# A minibinder for a Hyphomicrobiales BLUF domain

A tryptophan stands out on one helix of the target, a BLUF domain-containing protein from Hyphomicrobiales. Beside that helix runs a β-strand whose edge is open to backbone hydrogen bonding.

Target sequence: MPLHRIVFYSSNETKLTSSSMRDFVRDVLDNCARLEAISGLTGALLFNERFFLQVMEGDKVAISEQMWKISQDERHSLMVILAAGAIPRRAFLTWTVGYAGRSPELDKLYLSYGPAPKFDPTRMTAASAVDLVQDFIKAEHGQMVKHAEPMALHPD

Starting binder, 82 residues: MKRETRIIIRLDPDDDLDARQLAEALAPMSARDDDVKVYINDDDEVVLNFKRRPTKKEQARILAALMGFTEEERRRVLRREE

Backbone model:
């Protein structure tokens, strides 16, 4: 089955606070784990209070259905698609969610992939966005990087 | 309030698909429905403005134009359980 990728960002309408952040991340990861199990989609979500930046990989029909669901979700607005096309292999083997916070280390990382030391997907290309997300996940910056847990094959 | 939606498609200049081709592929959506406007802005991005949220069929047409769907794949996206 040919693999495809979509890369997009959107405005974050959730009005997250530091106190609500952990519950939000857990809920997103739970939904992503279900999405992977049902449709085989994997990817990453990197976000802050203003933006979601998302990469989804898998079957293009499944990507289309998930984009429909996102378009109905009040937590997103002003969607900008940066790329959609065939890929030779997955860059993301499962789902990962990360909070794009501020620190000297993180600001330096943002500057490596954009024009300023802050997370701003409005000034990124699809390639720089994917690279930023991969480096963010690889380095596991801070406590806010989470990975979707694999489904259990052997129940208790 | 109607839940207006804007979708912008910003392609790399090096992509095989350009904004004109994409806008032409999507233009029938606006001719079909006054709630939908498709145009190219000053930054060469394809803009889709909906006065409501897009339908499943409309979203599928956007993704089909971006990624290329066969007729079978279009049917899979729009299939309902019977």
């Amino acid at each position: 089955m040919p693999l495809h990728r979509i890369v997009f960002y959107s405005s974050n309408e959730t009005k997250l606070t530091s106190s609500s952040m952990r519950d939000f991340v857990r809920d997103v990861l739970d939904n992503c784990a279900r999405l992977e199990a049902i449709s085989g989609l994997t990817g990453a979500l990197l976000f802050n209070e203003r933006f979601f930046l998302q990469v989804m990989e898998g079957d293009k029909v499944a990507i289309s259905e998930q984009m429909w669901k996102i378009s109905q979700d009040e937590r997103h607005s002003l969607m900008v698609i940066l790329a959609a096309g065939a890929i030779p292999r997955r860059a993301f083997l499962t789902w990962t969610v990360g909070y794009a916070g501020r620190s000297p280390e993180l600001d330096k990382l943002y500057l490596s992939y954009g024009p300023a030391p802050k997370f701003d997907p409005t000034r990124m290309t699809a390639a720089s966005a994917v690279d930023l997300v991969q480096d963010f996940i690889k380095a596991e910056h801070g406590q806010m990087v989470k990975h979707a847990e694999p489904m259990a094959l052997h129940p208790d | 309030m109607k839940r207006e939606t804007r979708i912008i498609i910003r392609l790399d200049p090096d992509d095989d698909l350009d904004a004109r081709q994409l806008a032409e592929a999507l233009a029938p959506m606006s001719a079909r429905d006054d709630d939908v406007k498709v145009y190219i802005n000053d930054d060469d991005e394809v803009v889709l403005n909906f006065k409501r949220r897009p339908t499943k069929k409309e979203q599928a047409r956007i993704l089909a134009a971006l990624m290329g769907f066969t007729e079978e794949e279009r049917r899979r996206v729009l299939r309902r359980e019977e």

All structures and binding effects here come from computational prediction, not from laboratory experiments.

The tryptophan is target W68. At the start, the binder's first strand pairs with target M79 and I81, while its second helix lies against target K60, S64, M67 and W68. Each design is built on and compared with the best so far, called the working design. Replacements always refer to the binder.

## A31E, R53V and E73N

This design is predicted to bind better and becomes the working design. Binder R53 hydrogen-bonds to the backbone of target S71 and rests against Q72; valine keeps only the Q72 contact. N73 gives up the glutamate's salt bridge to target K60, and position 31 makes no lasting contact either way.

The pose shifts, bringing binder I7 against target W68 and M79. That nonpolar packing may outweigh the lost polar bonds, though no single replacement can be credited.

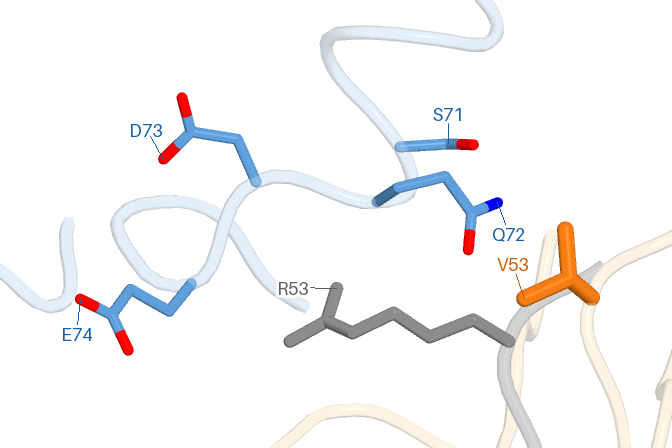
R53V near target S71, Q72, D73 and E74, with the old side chain gray, the new one orange and target residues blue. In every panel, a dashed line is a polar contact in that particular model; a bond that most other predictions lack is treated as absent in the text.

## I7A and I9V

The pair is expected to make a far weaker binder, so the working design stays. Binder I7 spans target W68, M79 and I81, whereas alanine reaches only W68. V9 still meets target I81, but with a shorter side chain. Trimming both probably leaves the hydrophobic surface beside the paired strands poorly covered.

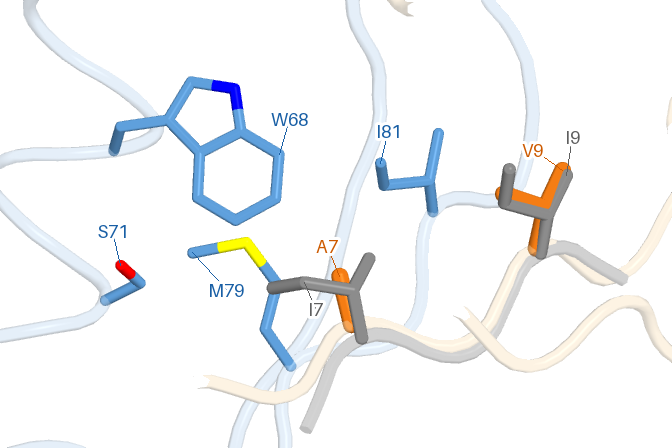
I7A and I9V with target W68, S71, M79 and I81.

## R10N and E71D

These replacements are predicted to destabilize the complex and are dropped. Binder R10 lies along target Y9, V80 and L82 and hydrogen-bonds to Y9 and the T122 backbone. Asparagine retains only the backbone pairing with target I81. Binder D71 gains a hydrogen bond to the backbone of target A86, so the lost reach at position 10 is the likelier cause.

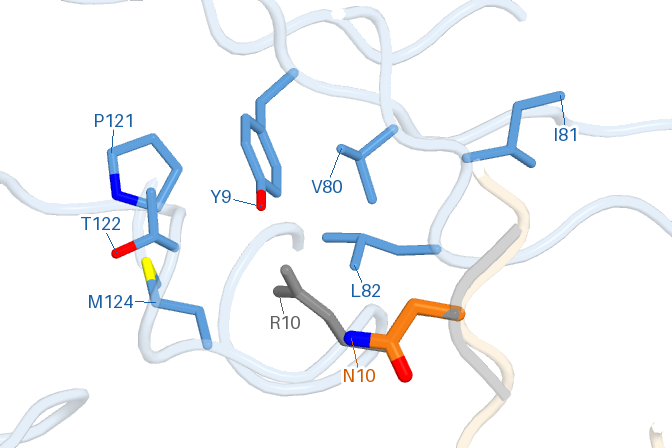
R10N with target Y9, V80, I81, L82, P121, T122 and M124.

## K2F, I8P and A60L

Predicted binding is far worse, and the set is discarded. The model cannot place this binder reliably, so only the old contacts offer clues. Binder I8 pairs through its backbone with target M79 and I81, and proline lacks the amide hydrogen that such pairing needs. Phenylalanine also cannot reproduce the side-chain hydrogen bonding available to binder K2, which engages target S71, D73 and H76. Leucine might crowd target S64.

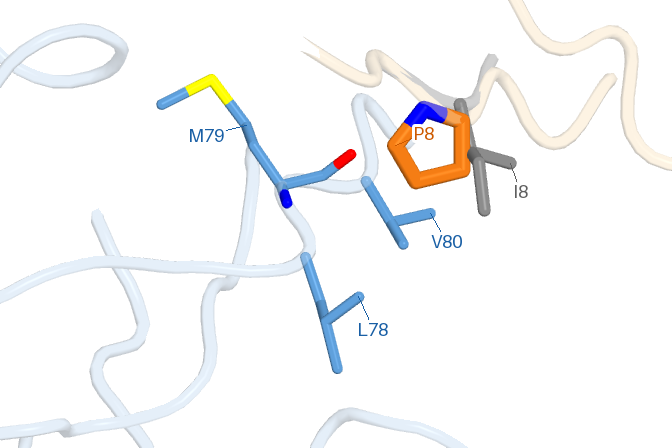
I8P laid onto the earlier design's pose, beside target L78, M79 and V80.

## I7F and I9A

This combination is expected to hurt binding greatly, leaving the working design unchanged. Although larger than isoleucine, binder F7 only grazes target M79, and A9 hardly reaches target I81. Binder I8 also loses its backbone bond to M79. The fit here seems to depend on shape as well as hydrophobicity.

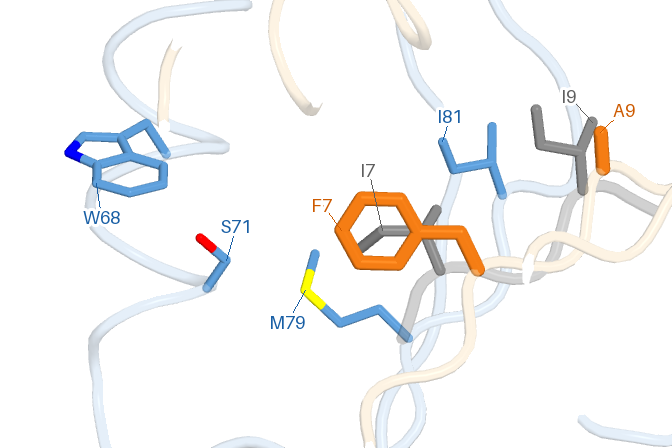
I7F and I9A with target W68, S71, M79 and I81.

## Q59M and F69L

The result is expected to be a stronger binder and takes over as the working design. Binder Q59 leans on target W68, with a hydrogen bond involving backbone. Methionine loses that bond but touches both M67 and W68 of the target, a nonpolar patch suited to its flexible chain.

Binder R6 regains backbone pairing with target M79, while binder I7 leaves W68. Neither residue at position 69 holds a target contact, making Q59M the more plausible contributor, though it is not tested alone.

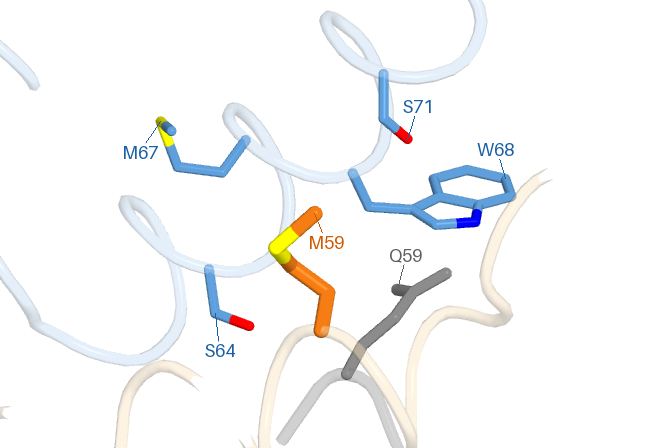
Q59M with target S64, M67, W68 and S71.

## R20E and R75E

Predicted binding is essentially unchanged, and the pair is not kept. Neither binder position engages the target before or after, which probably explains why reversing both charges matters so little.

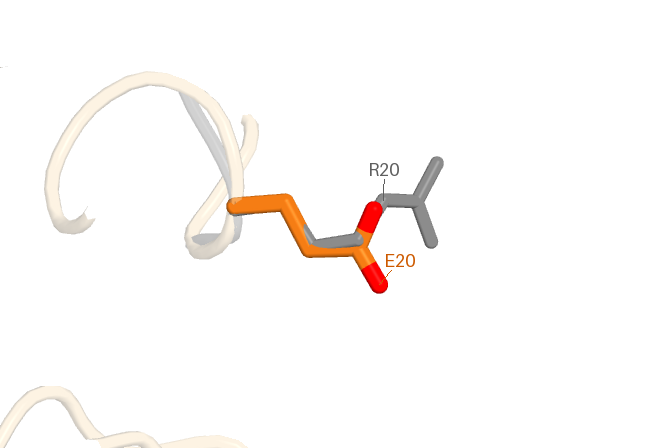
R20E, with no target residue close enough to draw.

## E4P and V53P

These prolines are expected neither to help nor to hurt, and are not adopted. Binder position 4 has no stable contact. P53 only brushes target S71 and Q72, where valine rests on Q72, but neighboring binder P54 gains a hydrogen bond to Q72 that may compensate.

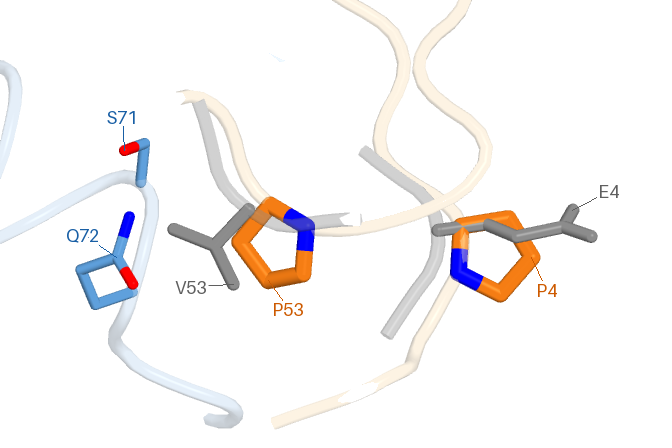
V53P and E4P, with target S71 and Q72.

## R10K, T55V and L66A

This design is predicted to bind worse and is set aside. Binder K10 keeps the arginine's contacts with target V80, I81, L82 and T122 but loses Y9. A66 largely withdraws from target A84, which leucine covers, and position 55 only skims target W68 either way. Lost packing at A84 or Y9 could be responsible; this design cannot separate them.

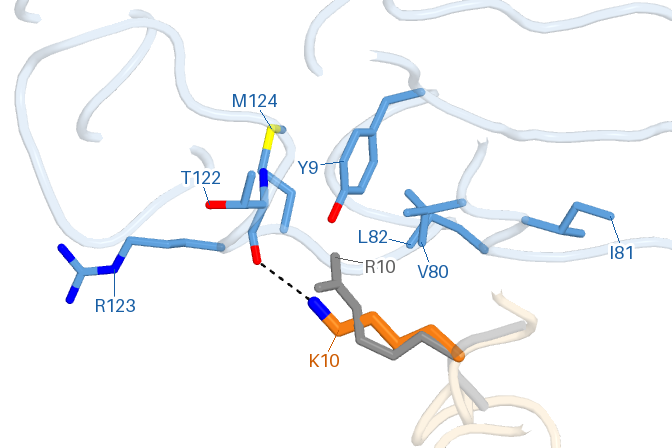
R10K with target Y9, V80, I81, L82, T122, R123 and M124.

## R3K and N49D

The complex is predicted to be about as stable as before, so the working design stands. Binder R3 hydrogen-bonds to the backbones of target S71, D73 and H76, while lysine keeps only S71. The extra bonds from this loop apparently add little. Binder position 49 stays out of the interface.

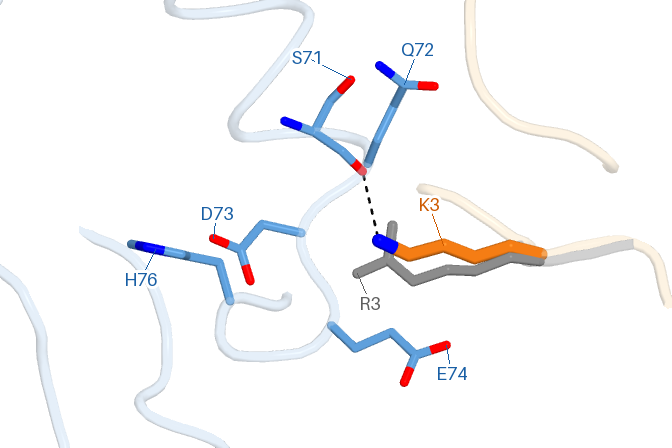
R3K with target S71, Q72, D73, E74 and H76.

## D18T, R80S and E82N

No real change in binding is expected, and none of these is carried forward. All three binder positions lack persistent target contacts. Elsewhere, binder D12 releases target T125 and binder T70 releases target A84 and G85, suggesting that those contacts are dispensable.

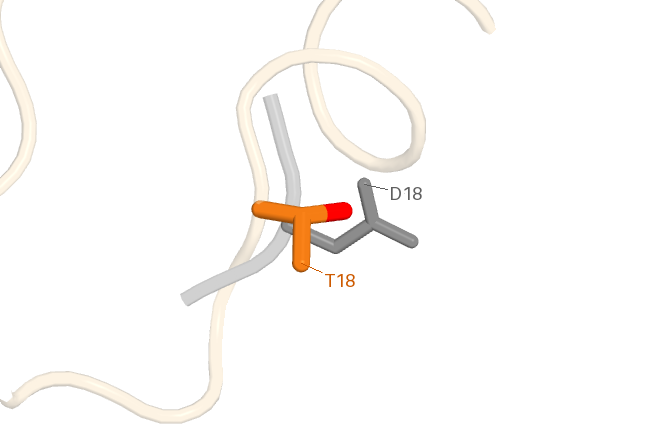
D18T, with no target residue near enough to show.

## R32A, Y39F and E81P

This design is predicted to bind about equally well and is not retained. Neither the old nor the new side chains settle against the target, so the charges and hydroxyl removed have no evident interface role.

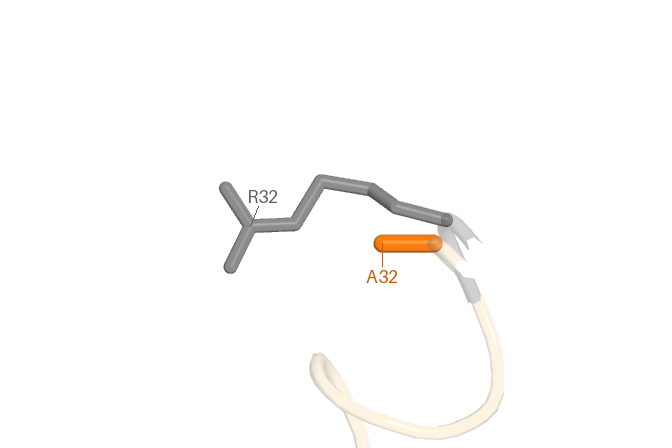
R32A, with no target residue within drawing range.

## R6H and V53I

The expected effect is neutral, and the working design remains. Like arginine, binder H6 touches target L78 and pairs with the M79 backbone. Binder I53 takes over valine's contact with target Q72. Both replacements preserve the local interactions.

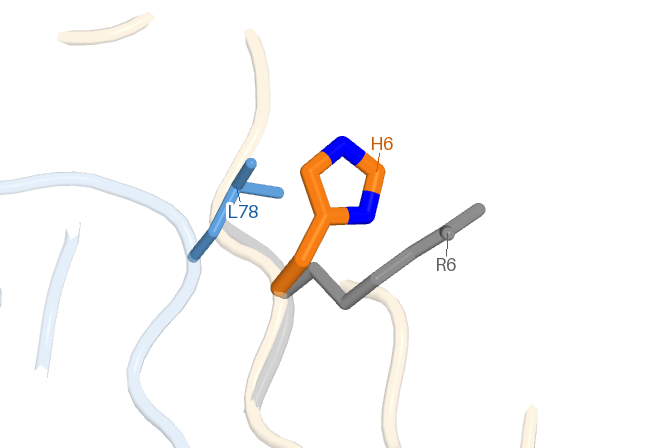
R6H beside target L78.

## Q21E, D34P and R80S

Predicted stability holds level, and these replacements are left behind. None of the three binder positions has a sustained target contact. A hydrogen bond between binder A60 and target S64 disappears at no apparent cost.

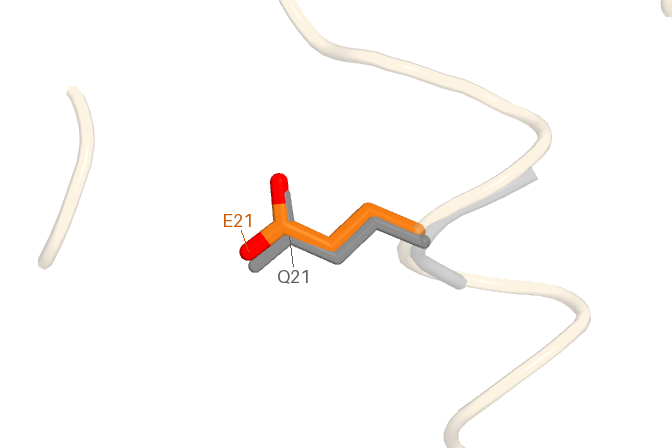
Q21E, with no target residue nearby to draw.

## R10K and P54N

This pair is expected to bind much like the working design, which stays. Binder K10 loses target Y9 and V80 but holds I81, L82 and T122. Binder N54 keeps proline's backbone bond with target W68 and adds hydrogen bonds to S71 and Q72.

Either lysine is adequate at position 10 or N54 offsets its losses. The former would point toward L66A as the problem in the earlier R10K design.

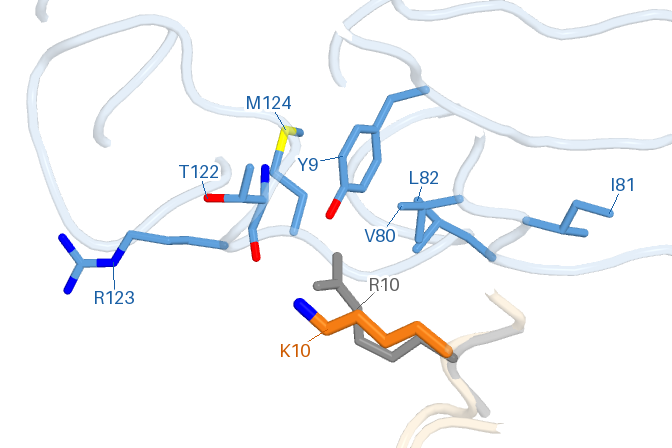
R10K among target Y9, V80, I81, L82, T122, R123 and M124.

## D12H, K56R and A60E

Together these are predicted to make little difference, and they are not taken up. Binder H12 touches target T125 as aspartate does. Binder R56 stays on target W68 and adds a salt bridge to E65, while binder E60 loses alanine's backbone bond with target S64. The gain and loss may cancel, or both may be minor.

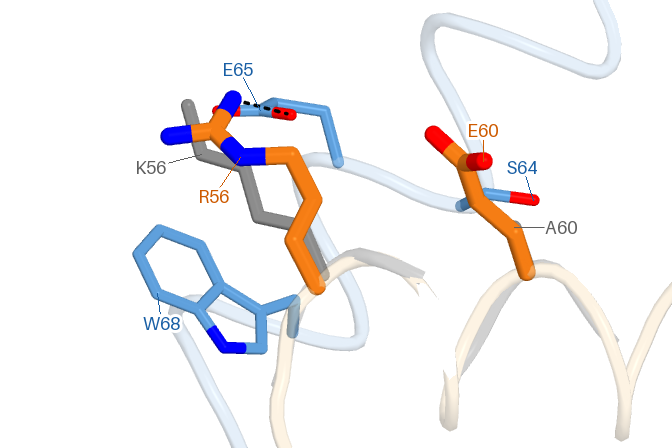
K56R and A60E with target S64, E65 and W68.

## R6W and L66I

Expected binding again stays about the same, and the pair is not kept. Binder W6 preserves the contact with target L78 and the pairing with M79, so this position seems to rely mainly on its backbone. Binder I66 covers target A84 as leucine does and also reaches I81, consistent with a need for nonpolar bulk.

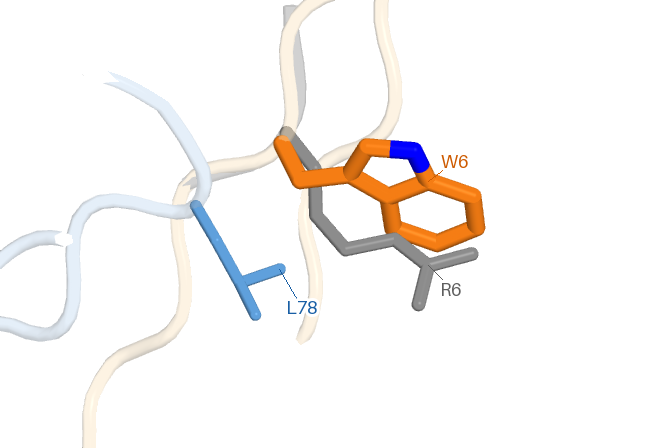
R6W beside target L78.

## The final design

The best design carries A31E, R53V, Q59M, F69L and E73N. It is predicted to bind far better than the starting binder, with a confidently modelled interface.

Final sequence: MKRETRIIIRLDPDDDLDARQLAEALAPMSERDDDVKVYINDDDEVVLNFKRVPTKKEMARILAALMGLTEENRRRVLRREE

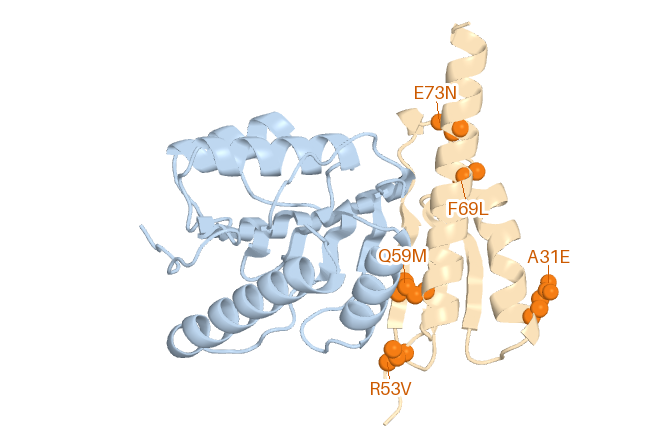
The final complex, with the target pale blue, the binder pale orange and side chains that differ from the start as orange spheres.

## What this target wants

The predictions favor a binder strand paired with target M79 and I81, with isoleucines at binder positions 7 and 9 and an intact backbone amide at 8. Binder position 10 does best with a long, basic side chain reaching target L82 and T122. Binder position 6 accepts arginine, histidine or tryptophan.

On the binder's helix, the favored surface is nonpolar: methionine at 59 against target M67 and W68, and leucine or isoleucine at 66 over target A84. Binder L63 and M67 also sit in the interface but are never varied.

The predictions argue against trimming or reshaping the isoleucine pair, putting proline in the paired strand, or using short side chains at 10 and 66, although each of these is seen only alongside other replacements. Added peripheral polar bonds and charge changes away from the interface bring no clear predicted gain on their own.